Scientist: The target is an Sm domain-containing protein from the Asgard group.

Its sequence is: MPANPNREFLLELSGLVNKRVKISLNNENIYTGVMRGVQDNSLNVVLADANCGDESYFRVFITGSNIVEITLAEEPFDLSGLASELSQMFQPQNVKIIEEAAIIQVFDRFTVSEDGVKGSGPISERIQKIYDKYKAEKE

The starting minibinder is: SREREMLVELLGDYAEEFKDQVDPRVIEGARRLRHLPIRVIRRAISIFQGFYRDPAGLEAELRAFVRENN

Computed backbone of the complex, before any changes:
């Protein structure tokens, strides 16, 4: 894709949806919460399960004009490392990273993401064990 | 060996994965391969892995392989 800074910005911003973020406001308030949505032009944001100091909120809507910075609160999940572990068990030709979707596919059947593995059955359970071990090692 | 133990478990996992899609006698024969040399276990696993692409064609191959090694 040709370099288009606005498109790339929106792609990065959309990637924060459903992630825990820290938002610093120009009034020095700092909110943490799960980003449920963001408006493209205004950068208005809605957070779920949010905190500001000692206060907690089920939902908070923050106007984009008051935002100083948005920080991803968690380290990005390393799909390459997990795919390497899966490839040792299931052979490299059966493990595929789809970077734009942030997933790994095993046998074009099982989908693995930061949130775990989708599917059922013994092979899905084997993948889940590898995922769990991998995630524990990152702590 | 650790590699053997892992492959035996994986063979069992694949047998269970496909138990409802394959003749039960073939599945049971495949499970019994766990007692054979690693090269046989690896081959059985390789056949099972193909089931995601072509279950009907590879059931015949698994059946033949089980017969050959029993």

Colleague: Every structure and every effect on binding here is computed, not measured.

Scientist: Is Arg39Glu+Gly50Lys+Phe51Tyr in the binder a predicted gain or loss for binding?

Colleague: Seemingly a loss, so the starting design remains our template. All three positions lie in helix 3, without steady target contact before or after. Elsewhere, binder Glu17 gains a salt bridge to target Arg109, and binder Gln49 gains packing with target Phe90 and a hydrogen bond to target Met89's backbone. Binder Tyr52 loses its packing with Arg109. The effect looks indirect, and no single substitution can be blamed.

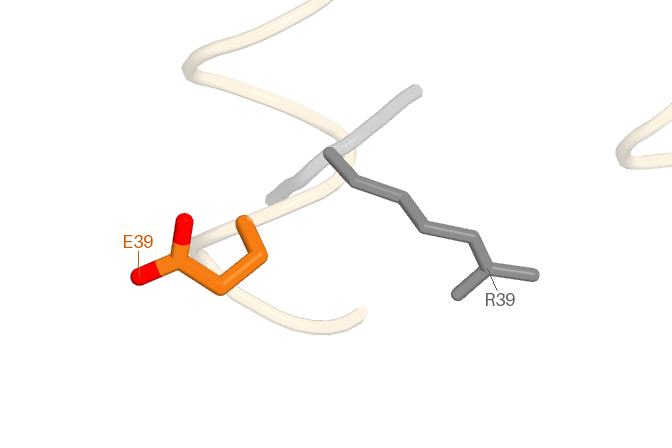
Arg39Glu, with no target residue near enough to draw; close-ups show old side chains gray, new ones orange and target residues blue. Dashes in these pictures mark polar contacts in a single prediction; a bond that most other predictions lack is treated as absent in the text.

Scientist: How would you tag Glu16Asp in the predictions: better, worse or tie?

Colleague: Worse. Either acid at this helix 1 position rests against target Pro122, but binder Asp13 loses its own contact with that proline. Aspartate keeps the charge with one methylene less, which may subtly alter the fit.

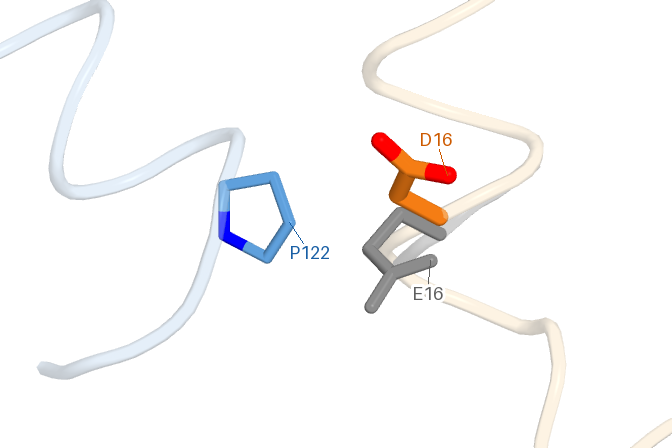
Glu16Asp beside target Pro122.

Scientist: Is Tyr14Phe tolerated without loss of predicted affinity?

Colleague: Yes, and it even improves, making this the new template. In helix 1, the tyrosine packs against target Ile123, whereas phenylalanine also reaches target Phe90 and Phe107. Removing the hydroxyl probably lets the ring settle into this hydrophobic patch without the cost of burying a polar group.

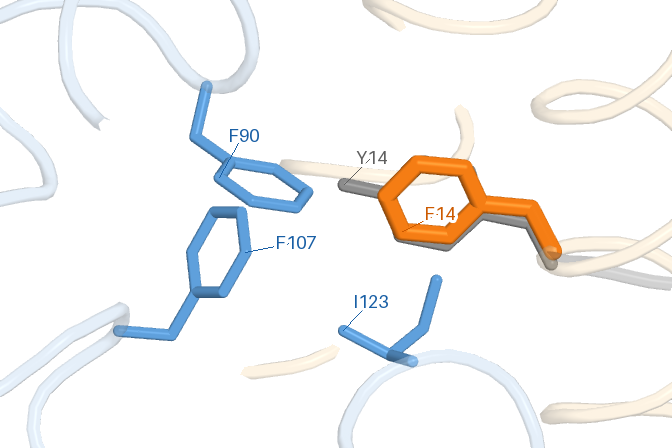
Tyr14Phe among target Phe90, Phe107 and Ile123.

Scientist: Is the computed effect of Glu17Ile on affinity positive, negative or null?

Colleague: Strongly negative, with no reliable binding arrangement found. Glu17, in helix 1, lies against target Pro122 and Ile123 and hydrogen-bonds to the backbone of Ile123. Isoleucine offers a nonpolar surface but has no side-chain atom to accept that bond, which may explain the loss.

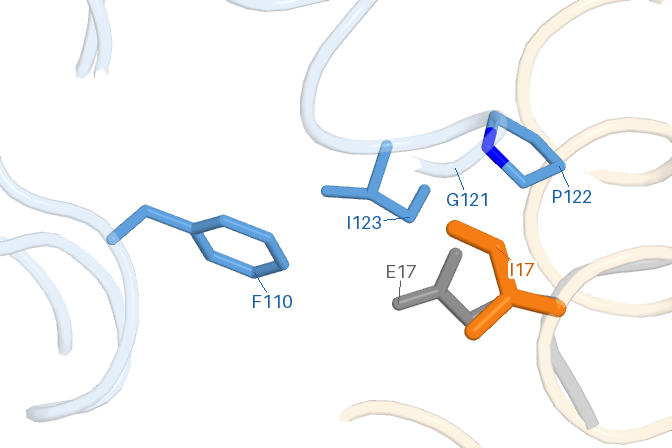
Glu17Ile overlaid on the template's pose, near target Phe110, Gly121, Pro122 and Ile123.

Scientist: What happens to predicted binding with Tyr52Lys?

Colleague: It likely falls steeply, and the binder's placement becomes uncertain. Tyr52 extends from helix 3 onto target Phe107, Arg109 and Phe110. Lysine gives up the broad aromatic face and would bring a positive charge near the arginine, and either could hurt.

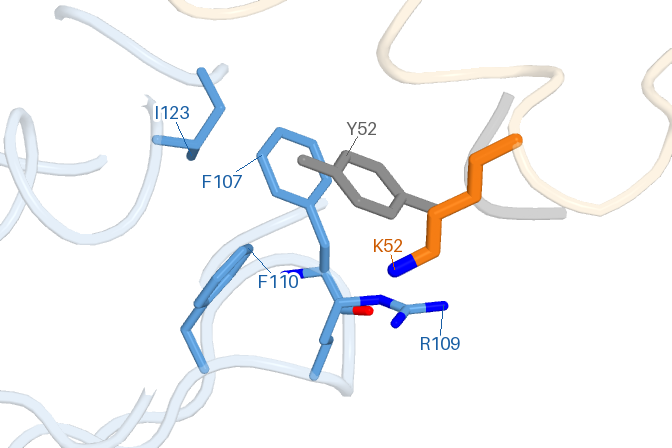
Tyr52Lys overlaid on the template's pose, near target Phe107, Arg109, Phe110 and Ile123.

Scientist: Do you expect a gain or a loss from Leu10Met+Phe14Trp+Gln49Arg?

Colleague: Seemingly a large loss, leaving no dependable model of the complex. In the template, Leu10 of helix 1 contacts target Met89, Phe14 sits in its hydrophobic patch, and Gln49 of helix 3 touches target Phe107. Tryptophan could crowd the patch and arginine adds charge beside it, but this step cannot separate the three substitutions.

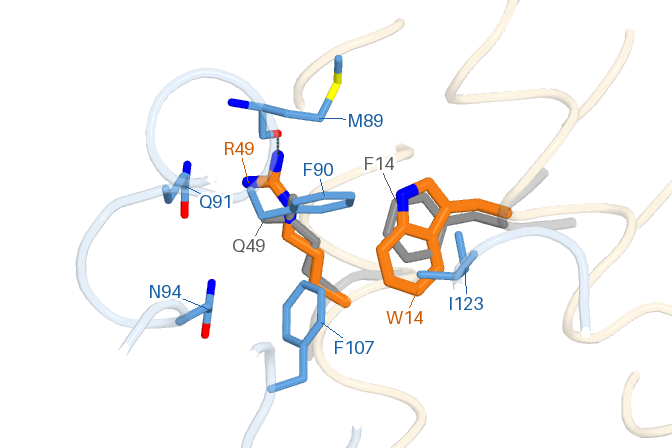
Gln49Arg and Phe14Trp near target Met89, Phe90, Gln91, Asn94, Phe107 and Ile123.

Scientist: Is Asp13Trp predicted to be better, worse or a tie?

Colleague: Much worse, and it cannot be docked with confidence. From helix 1, Asp13 touches target Pro122 and forms a salt bridge with target Arg126. Tryptophan is bulky and neutral, so the loss of that charge pairing is a plausible cause.

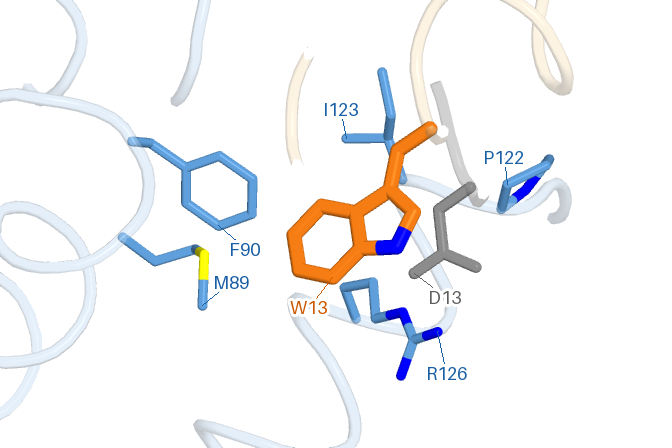
Asp13Trp near target Met89, Phe90, Pro122, Ile123 and Arg126.

Scientist: On the template that carries Phe14, is Glu16Asp tolerated without loss of computed affinity?

Colleague: No, some is lost here too. The contact with target Pro122 persists, and binder Leu10 even picks up target Phe90, so the contacts do not explain the decline.

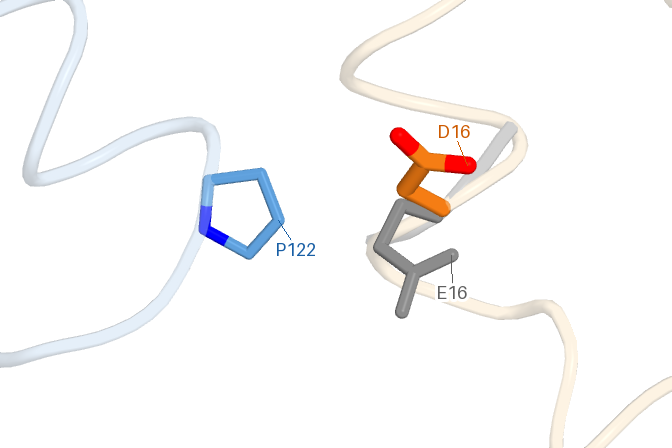
Glu16Asp next to target Pro122.

Scientist: Is the predicted effect of Glu16Ile positive, negative or null?

Colleague: Sharply negative. Isoleucine still meets target Pro122, but neighboring binder Glu17 loses its hydrogen bond to the backbone of target Ile123. A side chain that branches so close to the helix may disturb the alignment that bond needs.

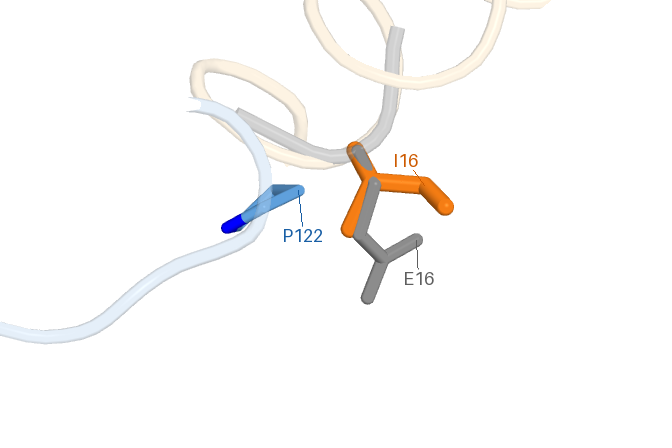
Glu16Ile beside target Pro122.

Scientist: What does the modelling say happens to binding with Phe14Thr+Glu16Leu+Tyr52Phe?

Colleague: It likely drops a long way, with no trustworthy pose. Threonine removes the ring that meets target Phe90, Phe107 and Ile123, leucine removes the charge beside target Pro122, and phenylalanine removes the hydroxyl from the ring lying on target Arg109. I suspect position 14, but this does not show how the other two would fare alone.

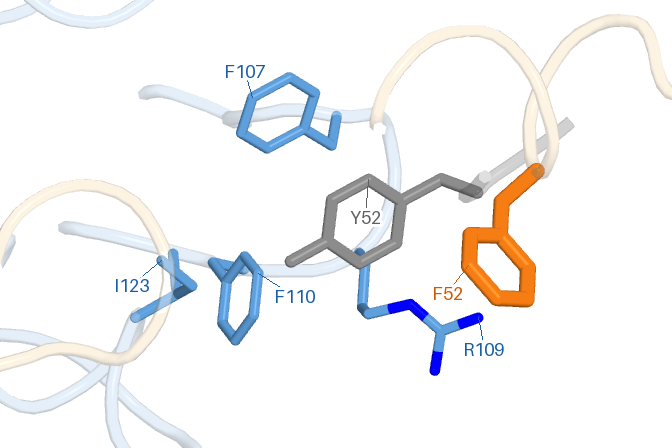
Tyr52Phe overlaid on the template's pose, near target Phe107, Arg109, Phe110 and Ile123.

Scientist: In your view, is Leu10Lys a predicted gain or loss?

Colleague: Seemingly a heavy loss, and the complex is no longer well defined. Leucine makes a nonpolar contact with target Met89. Lysine would put a charge against that greasy surface, with target Arg126 nearby to repel it.

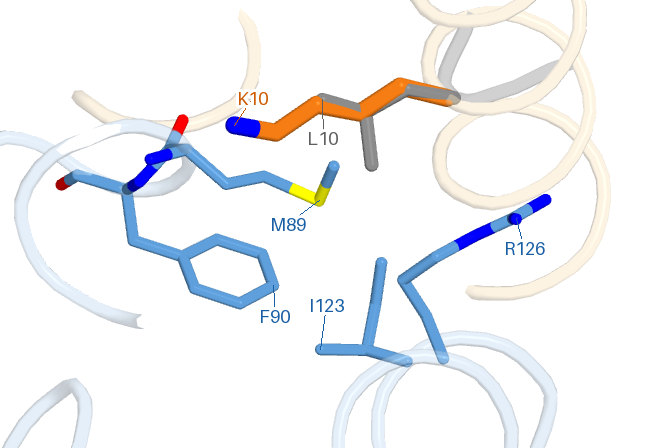
Leu10Lys overlaid on the template's pose, near target Met89, Phe90, Ile123 and Arg126.

Scientist: Which predicted tag fits Leu10Tyr: better, worse or tie?

Colleague: Worse by a wide margin, without a convincing bound arrangement. The space leucine occupies against target Met89 may be too tight for a ring, too nonpolar for a hydroxyl, or both.

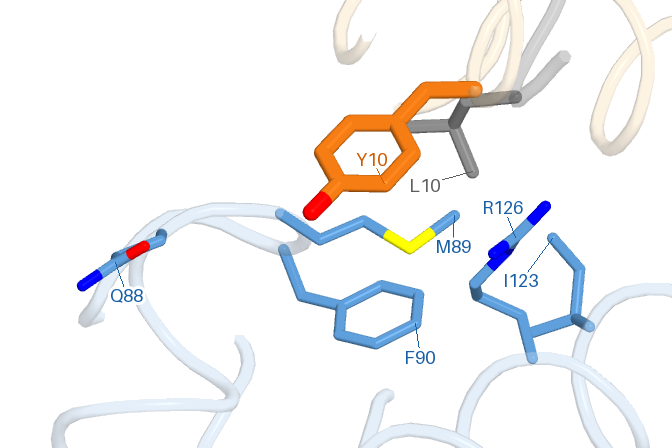
Leu10Tyr near target Gln88, Met89, Phe90, Ile123 and Arg126.

Scientist: Can the binder take Leu10Phe without losing modelled affinity?

Colleague: No, it weakens, though less than with tyrosine. Phenylalanine keeps target Met89 and adds target Phe90, while binder Gln49 gains a hydrogen bond to target Asn94. Those additions do not account for a loss. The comparison suggests that tyrosine's hydroxyl is costly, and that leucine's shape suits the site better than a ring.

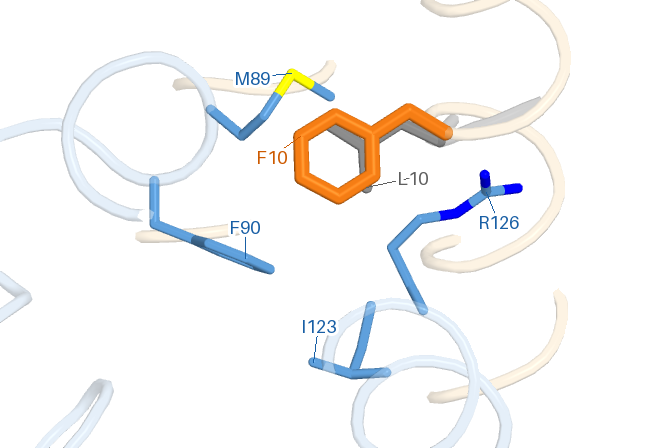
Leu10Phe near target Met89, Phe90, Ile123 and Arg126.

Scientist: Does Glu17Ala have a positive, negative or null effect on predicted affinity?

Colleague: Very negative, and the binder finds no clear seat on the target. Alanine favors helices and is unlikely to clash, so the trouble is probably what it lacks: glutamate's reach over target Pro122 and its hydrogen bond to target Ile123.

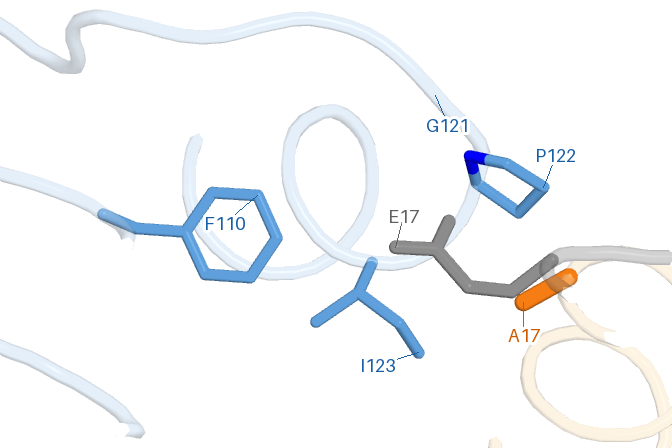
Glu17Ala near target Phe110, Gly121, Pro122 and Ile123.

Scientist: What is expected to happen to binding with Glu17Gly?

Colleague: It likely plunges, with the docking again unresolved. Glycine removes all side-chain contact with target Pro122 and Ile123. It may also loosen helix 1, though the alanine result suggests that losing the glutamate is enough.

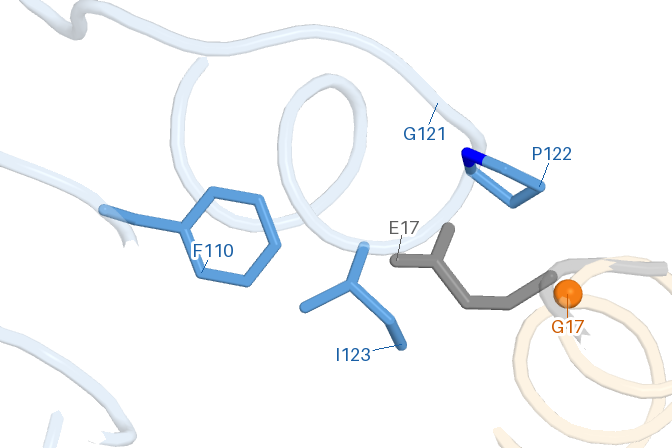
Glu17Gly near target Phe110, Gly121, Pro122 and Ile123.

Scientist: Would you call Phe14Ser a gain or a loss for computed binding?

Colleague: Seemingly a major loss, with no credible placement. Small, polar serine presumably leaves a gap where the ring meets target Phe90, Phe107 and Ile123. That supports my suspicion about the earlier threonine, without proving it.

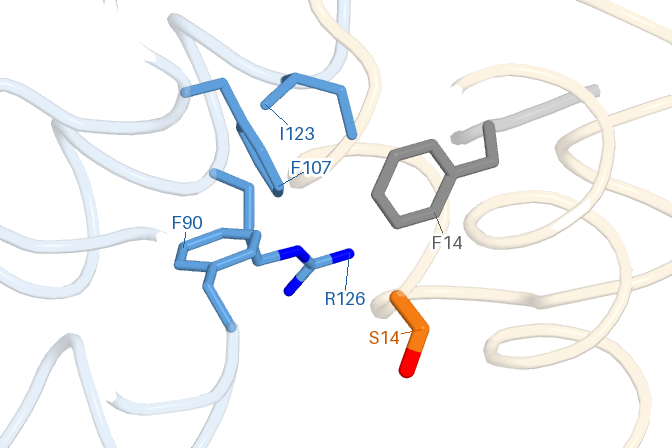
Phe14Ser overlaid on the template's pose, near target Phe90, Phe107, Ile123 and Arg126.

Scientist: Tag the prediction for Glu17Tyr: better, worse or tie?

Colleague: Far worse, and the bound geometry is uncertain. Tyrosine can form hydrogen bonds, but its rigid ring probably cannot put the hydroxyl where glutamate meets target Ile123's backbone. Isoleucine, alanine, glycine and tyrosine differ widely in size, yet all lack the carboxylate.

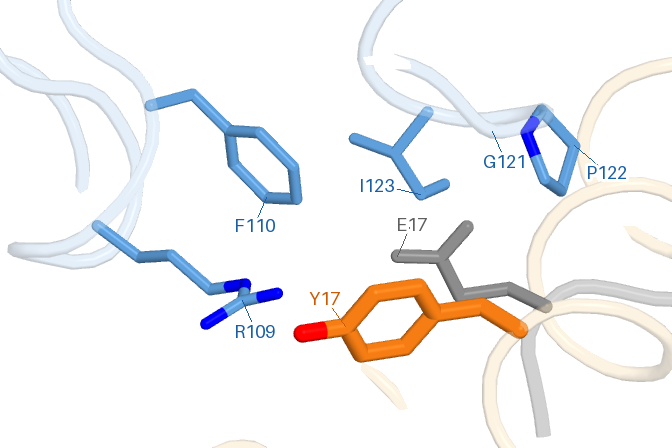
Glu17Tyr near target Arg109, Phe110, Gly121, Pro122 and Ile123.

Scientist: Is Asp13Gly tolerated without loss of predicted affinity?

Colleague: No, a great deal is lost, along with any well-defined pose. Glycine gives up both the contact with target Pro122 and the salt bridge to target Arg126. Since tiny glycine and large tryptophan fare alike, the missing negative charge is the simplest shared explanation.

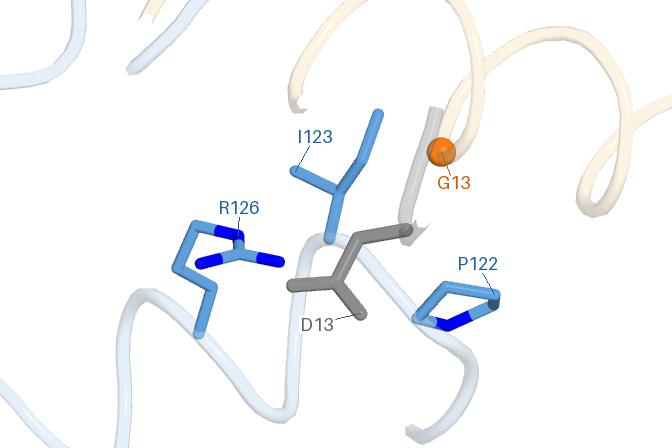
Asp13Gly near target Pro122, Ile123 and Arg126.

Scientist: Is the computed effect of Glu16Asp+Glu28Ala+Gln49Met positive, negative or null?

Colleague: Strongly positive, and this becomes the template. Where glutamine touches only target Phe107, Met49 packs against target Phe90, Gln91 and Phe107. Its flexible, nonpolar side chain plausibly extends the hydrophobic cluster around binder Phe14. Asp16 stays on target Pro122, and position 28, in helix 2, has no lasting target contact either way. Glu16Asp alone is unfavorable on both earlier templates, so methionine is the likeliest contributor, but no variant isolates it or Glu28Ala.

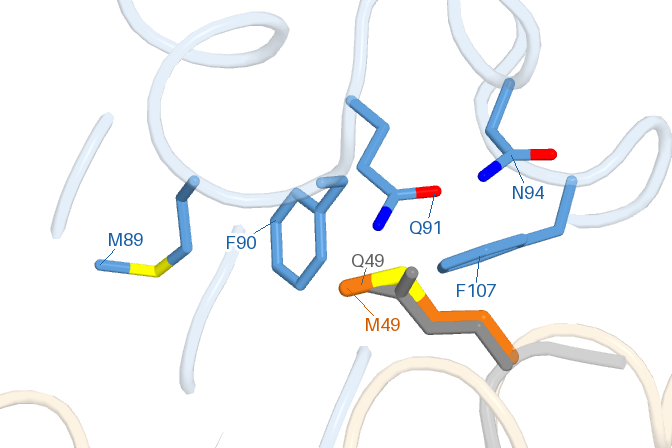
Gln49Met near target Met89, Phe90, Gln91, Asn94 and Phe107.

Scientist: Which design comes out best overall?

Colleague: That one, which carries Tyr14Phe+Glu16Asp+Glu28Ala+Gln49Met. It is predicted to bind far better than the start, with a confidently modelled interface.

Its sequence is: SREREMLVELLGDFADEFKDQVDPRVIAGARRLRHLPIRVIRRAISIFMGFYRDPAGLEAELRAFVRENN

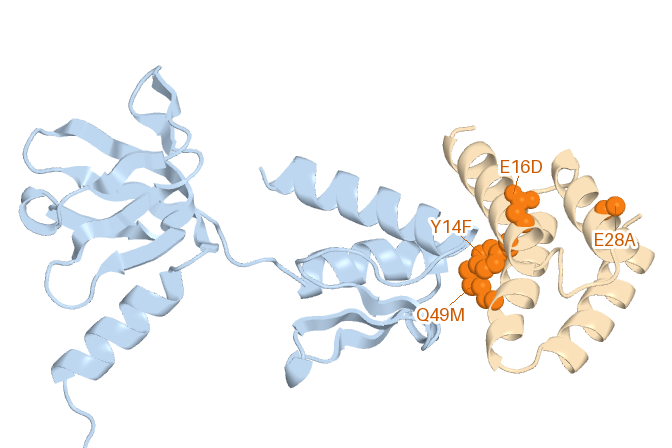
The whole final complex, with the target pale blue, the binder pale orange and side chains that differ from the start as orange spheres.

Scientist: So what does this target want from a binder?

Colleague: The predictions favor hydrophobic packing from helices 1 and 3, flanked by well-placed acids. Binder position 14 does best with phenylalanine against target Phe90, Phe107 and Ile123, and position 10 with leucine against target Met89. Tyrosine at 52 covers target Phe107, Arg109 and Phe110. Methionine at 49 appears to suit the same aromatic surface, though its evidence comes from a combined step.

Among the binder's acids, the predictions favor Glu17 for its hydrogen bond to target Ile123's backbone and Asp13 for its salt bridge to target Arg126. At 16, beside target Pro122, glutamate beats aspartate when compared directly, although the best design carries aspartate. Binder Glu9 also pairs with Arg126, binder Met6 rests on Met89, and binder Arg2 sits near the like charge of target Lys133, but none of these is varied.

The predictions disfavor losing the acids at binder positions 13 and 17, isoleucine at 16, lysine at 10 or 52, aromatic rings at 10, and a small polar side chain at 14. They also show that added contacts alone do not guarantee a better design.